Changing an antibody Fv against an HPr domain-containing protein

Target, an HPr domain-containing protein from Planctomycetota: MAGSEPKVTRTVVVNNCEGVHARAATLIAELVRRFDSRVKLANHSDRVEGTDVLQILSLGAAQGEELVIEATGHDAEKVLEALARLFADSFAEN
Starting antibody, heavy chain (HC) and light chain (LC): VH: QVQLVESGGGLIQPGGSLRLSCAASGFTFSSYHMSWVRQAPGKGLEWVSVILTNGNTYYADSVKGRFTISRDNSKNTLYLQMNSLRAEDTAVYYCARLGKKGYSFEYWGQGTLVTVSS VL: QSALTQPPSASGSPGQSVTISCTGTSSDIGGYDSVSWYQQHPGKAPKLMIYEVSKRPSGVPDRFSGSKSGNTASLTVSGLQAEDEADYYCSSFDSTNVRFVFGGGTKLTVL

Here is the predicted structure of the unmutated complex.
Amino acid sequence: MAGSEPKVTRTVVVNNCEGVHARAATLIAELVRRFDSRVKLANHSDRVEGTDVLQILSLGAAQGEELVIEATGHDAEKVLEALARLFADSFAEN
Amino acid sequence: QVQLVESGGGLIQPGGSLRLSCAASGFTFSSYHMSWVRQAPGKGLEWVSVILTNGNTYYADSVKGRFTISRDNSKNTLYLQMNSLRAEDTAVYYCARLGKKGYSFEYWGQGTLVTVSS
Amino acid sequence: QSALTQPPSASGSPGQSVTISCTGTSSDIGGYDSVSWYQQHPGKAPKLMIYEVSKRPSGVPDRFSGSKSGNTASLTVSGLQAEDEADYYCSSFDSTNVRFVFGGGTKLTVL
Repeated sequence: MAGSEPKVTRTVVVNNCEGVHARAATLIAELVRRFDSRVKLANHSDRVEGTDVLQILSLGAAQGEELVIEATGHDAEKVLEALARLFADSFAEN
Repeated sequence: QVQLVESGGGLIQPGGSLRLSCAASGFTFSSYHMSWVRQAPGKGLEWVSVILTNGNTYYADSVKGRFTISRDNSKNTLYLQMNSLRAEDTAVYYCARLGKKGYSFEYWGQGTLVTVSS
Repeated sequence: QSALTQPPSASGSPGQSVTISCTGTSSDIGGYDSVSWYQQHPGKAPKLMIYEVSKRPSGVPDRFSGSKSGNTASLTVSGLQAEDEADYYCSSFDSTNVRFVFGGGTKLTVL
């Protein structure tokens, strides 16, 4: 469709030992909210809204798991890069 | 079409235990987060607990360590195990289904009364 | 546990509009658009009237509308009818503490 915003994706790895728990999910949702793009996180079985802490928690993403981050909107590449850094930094945890 | 029917309420002494059940029908139970919300007589609504589709649980501070939410997806049933009951736990307990989007309690049961009294 | 602040009562005459406020914090109402409103008639279970701040479920008349500004959400009931007399509760998700919070409720009287 003419005028559609681009959809971009990126794969990230959950590196922190506790996985995507409550603090991590909140950090993801808060970061995504700062951008205009619509963001989803997906594993092999589920696809959830990146602004919804409860949906993110329901992924049950553990250390070592891969997630696909999908973004659609004018700042989609920027939000994906910010999220990739957040995951790479292990949500400032070990 | 969506129905939530609570049961298991009654009169119990302080320190006692009680298990509430919520029978669900009319929807794919395993696809929804489920919650308990309570209302003391003449008072407002108080969130108690939520269980997510993956089984993760979260609780209000007032019930942590005493209450356990659980679900059995094969029986379309939500549970609330209440231990170490106190007078302030006296309330109507509602079973509620959360919406798939947002943070709303879309459907509610009729409630079951728990009275904790000496 | 924190409650959202609502006025204990509100009133209006048939056909008029009334607005009920709900004030929280930056961690709940001021955060993600998680505000919902519930109507409760005596002896009945609550009914969802508004979700995601301003959206109406199917079957809820458009005279019910919601909004928020900063840490305060508002429910506006226009064209008041006798059946609108009920208790109204706001709710929000507190993302910092991973919990739901409710307001104390507002008894709406239709004069």

HPr proteins are best known as small phosphate carriers in bacterial sugar uptake. The site considered here is formed mainly by two helical stretches of the target. One runs through Ala22, Arg23, Thr26, Ala29, Glu30 and Arg33, and the other through Val53, Leu54, Gln55, Leu57 and Ser58. Loop residues Thr51, Asp52 and Gly60 lie beside them. The surface is mixed, with greasy side chains next to charged and polar ones.

All structures and outcomes below are computed, not measured: they come from a model's scoring of the interface, and whether any of these antibodies binds is unknown. Antibody residues carry HC or LC and are counted sequentially along each chain, not by an antibody numbering scheme. Residues without a chain label belong to the target.

In the starting model, HC His33, HC Leu52, HC Tyr103, LC Phe93 and LC Phe100 all packed against Leu54. HC Asn54 held Ser58, and LC Val98 rested on Ala22 and Leu57. The backbones of HC Lys100, LC Gly31 and LC Ser95 made hydrogen bonds to Gln55, Arg33 and Thr26.

The first design made the swap K101A in HC, in the third heavy-chain loop. HC Lys101 had formed a salt bridge with Glu49, but it also sat near Arg38, which carries the same charge. The swap was predicted to be harmless, scoring about level with the starting antibody, and it was not carried forward. HC Ala101 did no more than graze Asp52, and HC Tyr103 no longer packed on that residue. Perhaps the salt bridge was worth little because the repulsion from Arg38 offset it.

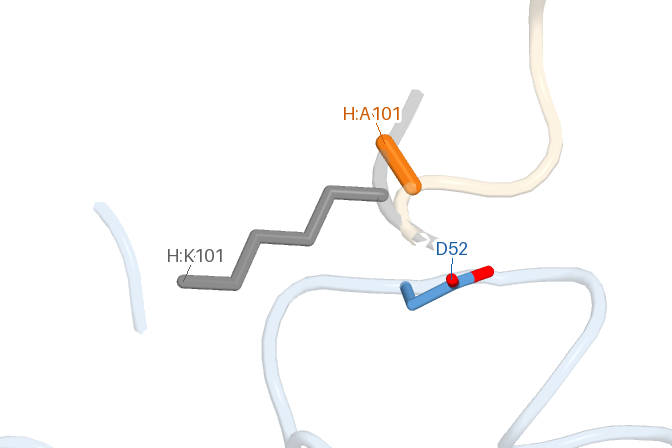
HC K101A, with the old side chain in gray, the new one in orange and the target's Asp52 in blue, the old binder being laid onto the new pose. In every panel, a dashed line is a polar contact in that particular model; only those that persist from model to model count as bonds in the text.

The next design returned to the starting antibody and made two swaps, K101R in HC and Y32F in LC. HC Lys101 had the contacts just described, while LC Tyr32, in the first light-chain loop, had only brushed Arg33 and Thr51. The pair came out far ahead in the prediction, and both swaps were kept. HC Arg101 repeated the lysine's contacts, salt bridge included. LC Phe32 now packed on Thr26, Ala29, Glu30, Arg33 and Val53. Nearby, the side chain of LC Ser95 gained a hydrogen bond to Thr26, and that of HC Asn56 gained one to the backbone of Leu57. Losing the polar hydroxyl may have let the LC ring settle against the helix, but the two swaps were not tested apart.

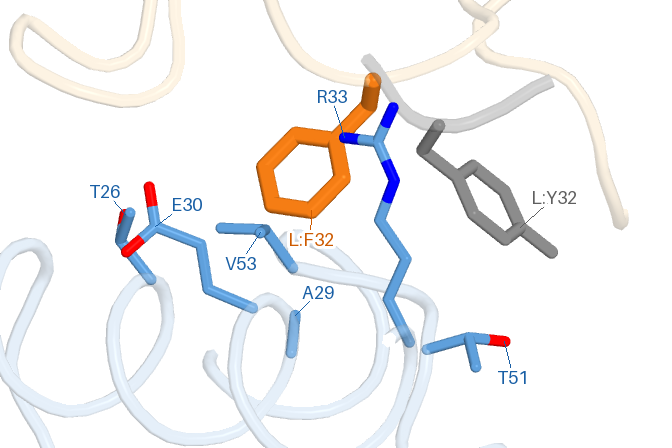
LC Y32F, with Thr26, Ala29, Glu30, Arg33, Thr51 and Val53 of the target.

On that background, a design combined L52N in HC with S95G in LC. HC Leu52 had packed on Leu54, Leu57 and Ser58. LC Ser95 had packed on Thr26 and Val53 and hydrogen-bonded to Thr26. Together the swaps were inferior by the score, and neither was kept. HC Asn52 made a side-chain hydrogen bond to the backbone of Leu54, and LC Gly95 paired backbone to backbone with Arg23. Yet the backbone hydrogen bonds from HC Lys100 to Gln55 and from LC Gly31 to Arg33 were gone. One plausible reason is that new polar contacts did not repay the lost greasy packing, though the blame cannot be divided between the two.

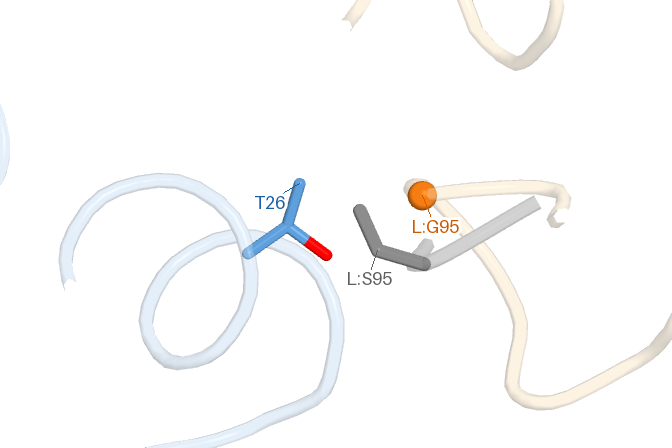
LC S95G beside the target's Thr26, with the old binder laid onto the new pose.

F100L in LC was tried alone. LC Phe100, in the third light-chain loop, had packed on Leu54. The swap was predicted to be strongly harmful, so the phenylalanine stayed. LC Leu100 found no lasting contact with the target, and hydrogen bonds made by HC Asn56, LC Gly31 and LC Ser95 disappeared as well. Leucine is greasy too, but it is smaller and lacks the flat aromatic ring, which may be what Leu54 was resting against.

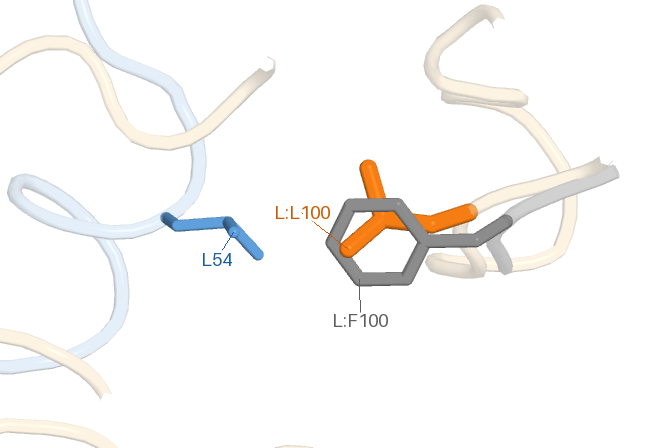
LC F100L next to Leu54 of the target.

Another design changed LC Ser95 by itself, with S95L. The serine's side chain had bonded to Thr26 while packing on Thr26 and Val53. This version came out behind in the prediction and was dropped. LC Leu95 still packed on Val53, and its backbone bonded to Thr26, but LC Phe32 no longer packed on Thr26 and HC Leu52 no longer packed on Ser58. A leucine side chain cannot hydrogen-bond, so it probably could not replace what serine offered the polar Thr26.

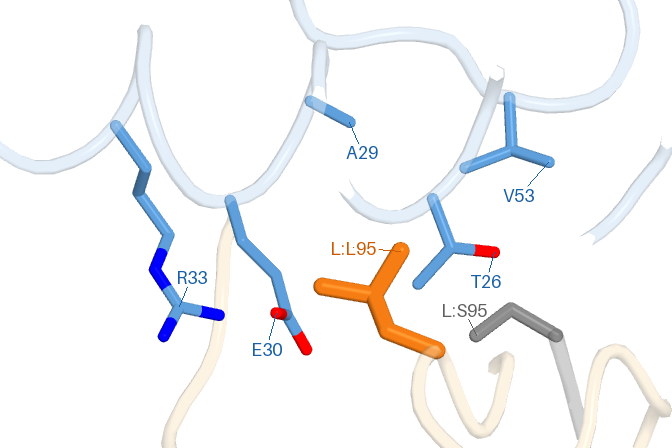
LC S95L, with Thr26, Ala29, Glu30, Arg33 and Val53 of the target.

The swap N54Y in HC came next. HC Asn54, in the second heavy-chain loop, had packed on Ser58 and hydrogen-bonded through its side chain to that residue's backbone. By the score the tyrosine was inferior, and asparagine was retained. HC Tyr54 packed on Ser58 and Gly60 but did not recover the hydrogen bond. On the light chain, LC Ser95 lost its side-chain bond to Thr26 and its packing on Val53. The larger side chain seems a poor trade for a small polar one that already fitted.

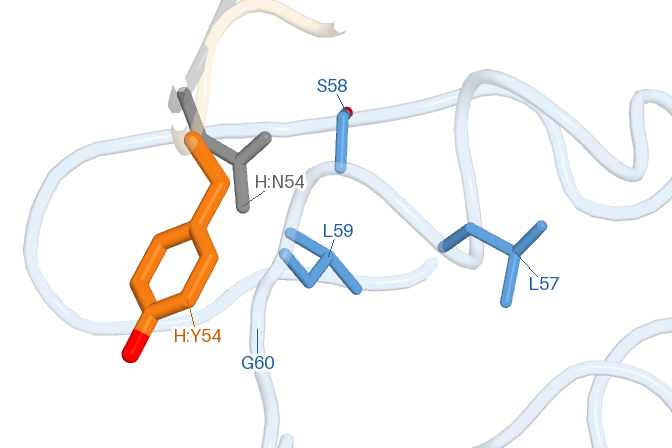
HC N54Y, with Leu57, Ser58, Leu59 and Gly60 of the target.

Two swaps were then paired, Y103F in HC and F32S in LC. HC Tyr103 had packed on Leu54 and hydrogen-bonded through its side chain to the backbone of Val53. LC Phe32 had its broad packing from Thr26 across to Val53. The prediction put this design far behind, and both swaps were discarded. The model did not settle on a trustworthy arrangement, so its new contacts cannot be read. The first swap removes a hydroxyl and the second an aromatic ring, and either loss, or both, could be responsible.

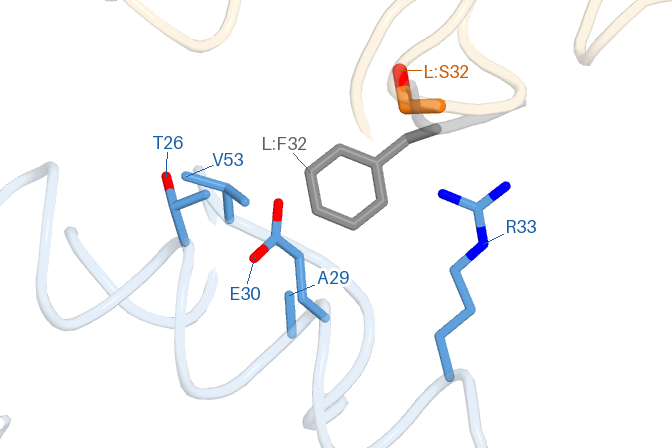
LC F32S, laid onto the earlier design's pose, with Thr26, Ala29, Glu30, Arg33 and Val53 of the target.

A further pair joined Y58D in HC to V98W in LC. HC Tyr58 had packed on Leu57, and LC Val98 on Ala22 and Leu57. Compared with the best design so far, this one was much inferior by the score, and it was set aside. HC Asp58 held nothing on the target. LC Trp98 reached further than valine had, covering Ala22, Val53, Leu54 and Leu57, while HC Asn54 lost its hold on Ser58. A charged aspartate is a poor partner for greasy Leu57, which may have contributed, but the tryptophan's share is unknown.

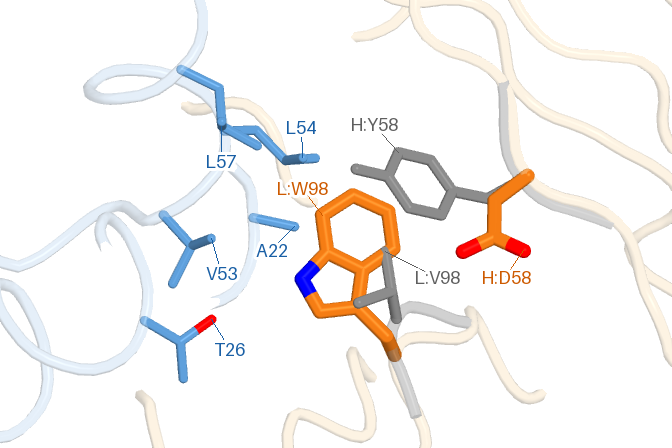
LC V98W and HC Y58D, with Ala22, Thr26, Val53, Leu54 and Leu57 of the target and the old binder laid onto the new pose.

H33V in HC touched the first heavy-chain loop, where HC His33 had packed on Leu54. It was predicted to be very harmful, and histidine remained. HC Val33 kept no steady contact, HC Leu52 no longer packed on Ser58, and HC Asn56 lost its bond to the backbone of Leu57. Valine is smaller than histidine and has no ring, so it may simply have fallen short of Leu54.

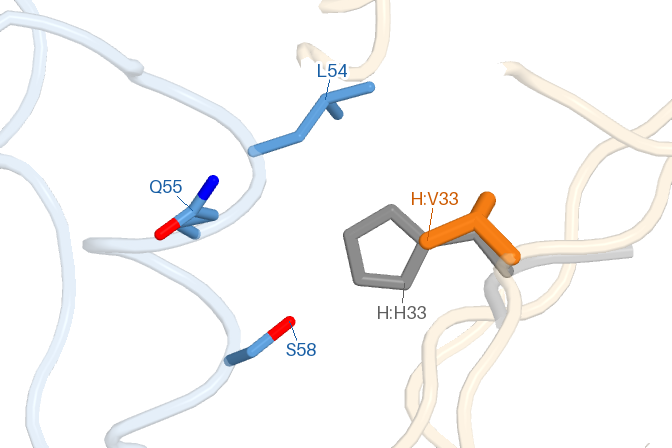
HC H33V, with Leu54, Gln55 and Ser58 of the target.

The design after that carried G30K in LC, beside LC Phe32 in sequence. LC Gly30 had made no steady contact with the target. The swap was predicted to be helpful, a plain gain, and LC Lys30 was carried forward. The lysine itself made no lasting contact either. Elsewhere, HC Tyr103 added a side-chain hydrogen bond to the backbone of Thr51, but HC Asn56 lost its bond to Leu57 and LC Val98 its packing on Ala22. These mixed changes do not explain the gain.

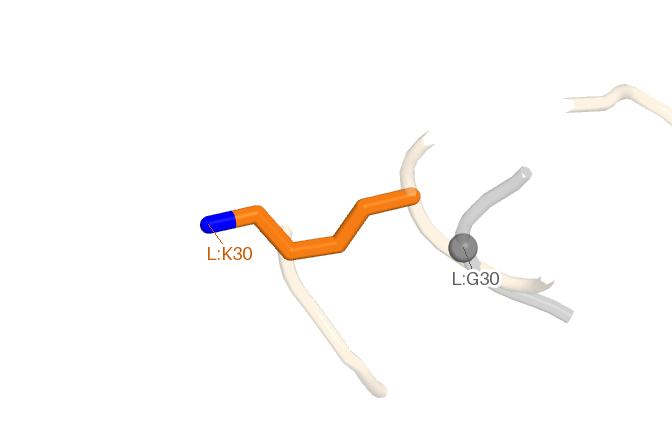
LC G30K, with no target residue close enough to be drawn.

LC position 100 was revisited with F100V. In the new background, LC Phe100 only skimmed Leu54. Even so, valine came out behind in the prediction, and the swap was rejected. LC Val100 had no steady contact, and HC Tyr103 lost its hydrogen bond to the backbone of Thr51. As with leucine, the likely shortfall was the size and ring of phenylalanine.

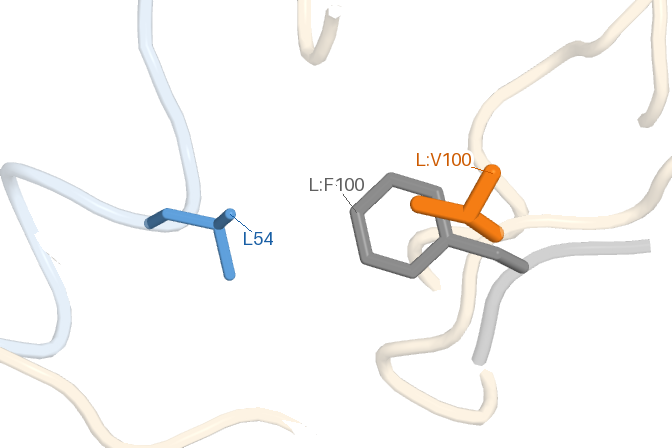
LC F100V next to Leu54 of the target.

Y103M in HC followed. HC Tyr103 was by now packing on Asp52, Val53 and Leu54, with side-chain hydrogen bonds to the backbones of Thr51 and Val53. Methionine was far inferior by the score, and tyrosine was kept. HC Met103 packed on Leu54 alone, and several light-chain contacts faded too, among them LC Phe32 on Thr26. Methionine is greasy and fairly long, but it has neither the ring nor the hydroxyl that tyrosine used here.

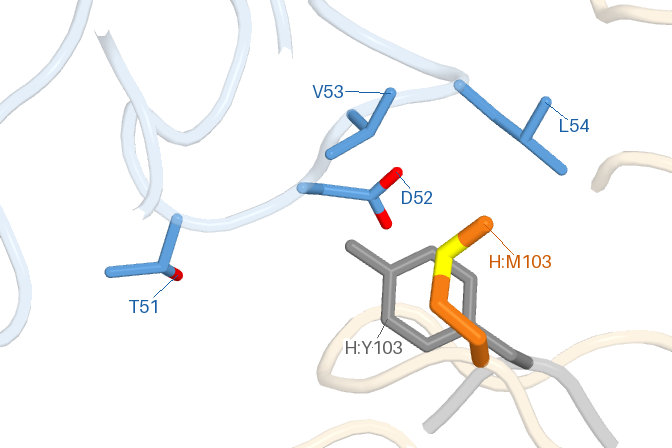
HC Y103M, with Thr51, Asp52, Val53 and Leu54 of the target.

K100H in HC altered a residue whose backbone, not its side chain, had hydrogen-bonded to Gln55. The score hardly moved: the swap was predicted to be harmless, and lysine stayed in place. HC His100 kept the same backbone bond, although HC Tyr103 lost its bond to Thr51. Since the backbone makes the contact, the choice of side chain may matter little.

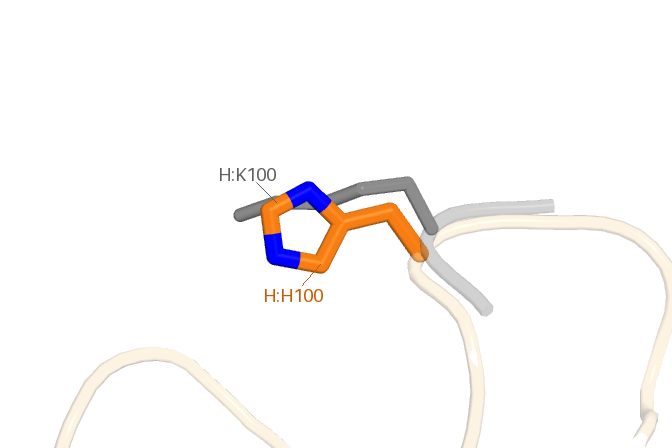
HC K100H, with no target residue close enough to be drawn.

Next to HC Tyr103, the swap S104T in HC replaced a serine that had no steady contact with the target. It was superior by the score, by a plain margin, and was carried forward. HC Thr104 did not make a steady contact either, and LC Phe32 gave up its packing on Ala29 while LC Val98 gave up Leu57. The contacts offer no explanation for the improvement.

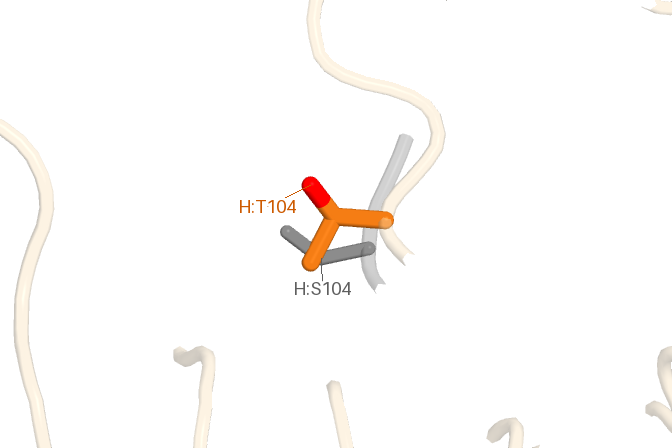
HC S104T, with no target residue close enough to be drawn.

Another double design put Y103S in HC together with T96S in LC. HC Tyr103 had packed on Asp52, Val53 and Leu54 and bonded to the backbone of Val53, while LC Thr96 had lightly touched Ala22, Arg23 and Thr26. The pair was predicted to be harmful, and neither swap was kept. HC Ser103 only grazed Leu54, whereas LC Ser96 gained a backbone hydrogen bond to Thr26. Serine is too small to replace tyrosine's packing, a likely cause, although the swaps were not separated.

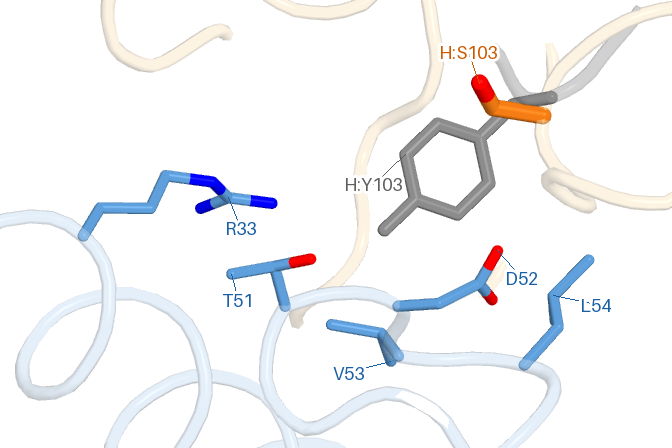
HC Y103S, with Arg33, Thr51, Asp52, Val53 and Leu54 of the target.

Y103V in HC was then combined with F32N in LC. HC Tyr103 had the contacts just listed, and LC Phe32 was packing on Thr26, Glu30 and Arg33. The design fell far behind in the prediction, and both residues were restored. HC Val103 packed on Leu54 only, and LC Asn32 held nothing steadily. The whole antibody also sat differently on the target, so contacts cannot be compared one for one. Losing two aromatic rings at once is a reasonable suspect, with no way to apportion the damage.

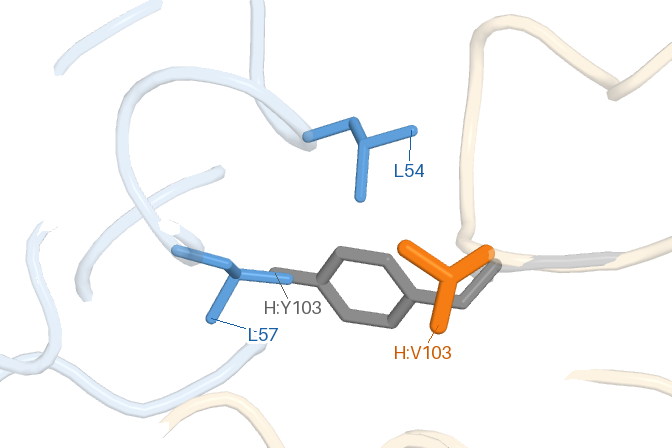
HC Y103V, with Leu54 and Leu57 of the target and the old binder laid onto the new pose.

With Y103P in HC, the same tyrosine was replaced on its own. It had still been packing on Asp52, Val53 and Leu54 and bonding to the backbone of Val53. Proline was predicted to be severely harmful, and the swap was not adopted. HC Pro103 merely skimmed Leu54, and the backbone bond from HC Lys100 to Gln55 was lost. Proline lacks both ring and hydroxyl of the tyrosine, which probably accounts for part of the drop.

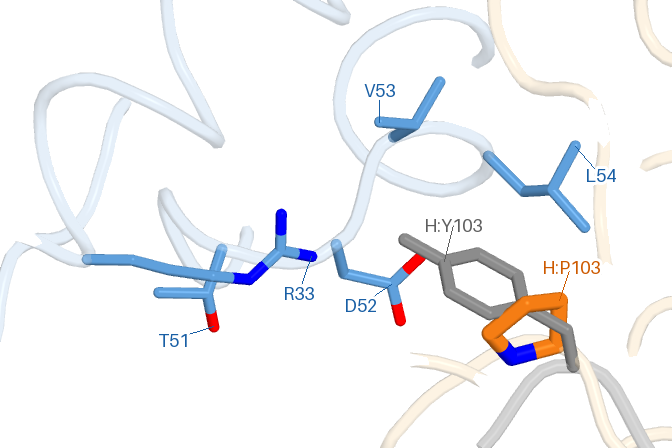
HC Y103P, with Arg33, Thr51, Asp52, Val53 and Leu54 of the target.

The best design overall was therefore the one completed by S104T. It carried K101R and S104T in HC and Y32F and G30K in LC, and it was far superior to the starting antibody by the score.

Best design, heavy and light chains: VH: QVQLVESGGGLIQPGGSLRLSCAASGFTFSSYHMSWVRQAPGKGLEWVSVILTNGNTYYADSVKGRFTISRDNSKNTLYLQMNSLRAEDTAVYYCARLGKRGYTFEYWGQGTLVTVSS VL: QSALTQPPSASGSPGQSVTISCTGTSSDIKGFDSVSWYQQHPGKAPKLMIYEVSKRPSGVPDRFSGSKSGNTASLTVSGLQAEDEADYYCSSFDSTNVRFVFGGGTKLTVL

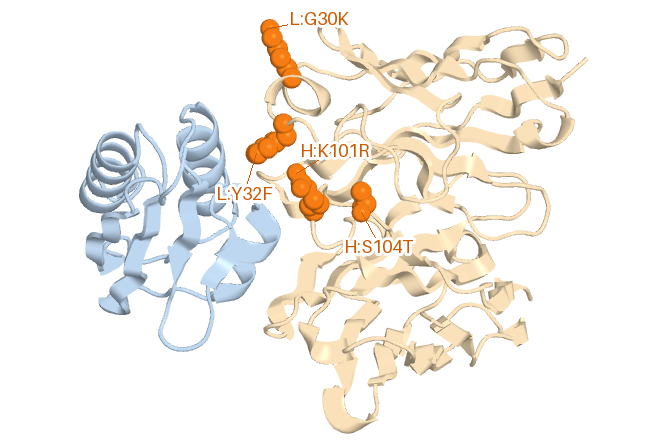
The whole complex, with the target in pale blue, the binder in pale orange and the side chains that differ from the start as orange spheres.

What the predictions favor on this target is a set of well-fitted side chains around Leu54. HC position 103 matters most clearly: tyrosine packs there and bonds to the target's backbone, and methionine and proline each did much worse alone. Phenylalanine, serine and valine also failed there, but always beside a second swap, so the hydroxyl's own value is unproven. HC position 33 favors histidine over valine, and LC position 100 favors phenylalanine over leucine or valine.

Against the helix bearing Thr26, Glu30 and Arg33, LC position 32 appears to want phenylalanine. The gain and both losses there came in pairs, so this is likely, not settled. At LC position 95, a small side chain able to hydrogen-bond suits Thr26: leucine did worse alone, and glycine did worse in a pair. HC position 54 favors asparagine, which bonds to the backbone of Ser58, over bulky tyrosine. Greasy leucine at HC position 52 and tyrosine at HC position 58 look worth keeping, on paired evidence only.

The predictions advise against trimming the aromatic residues, and against trading a fitted polar contact for bulk. HC positions 100 and 101 look more tolerant, since histidine and alanine there changed little. LC Lys30 and HC Thr104 are a reminder that a swap can help in the prediction without touching the target, for reasons its contacts do not show.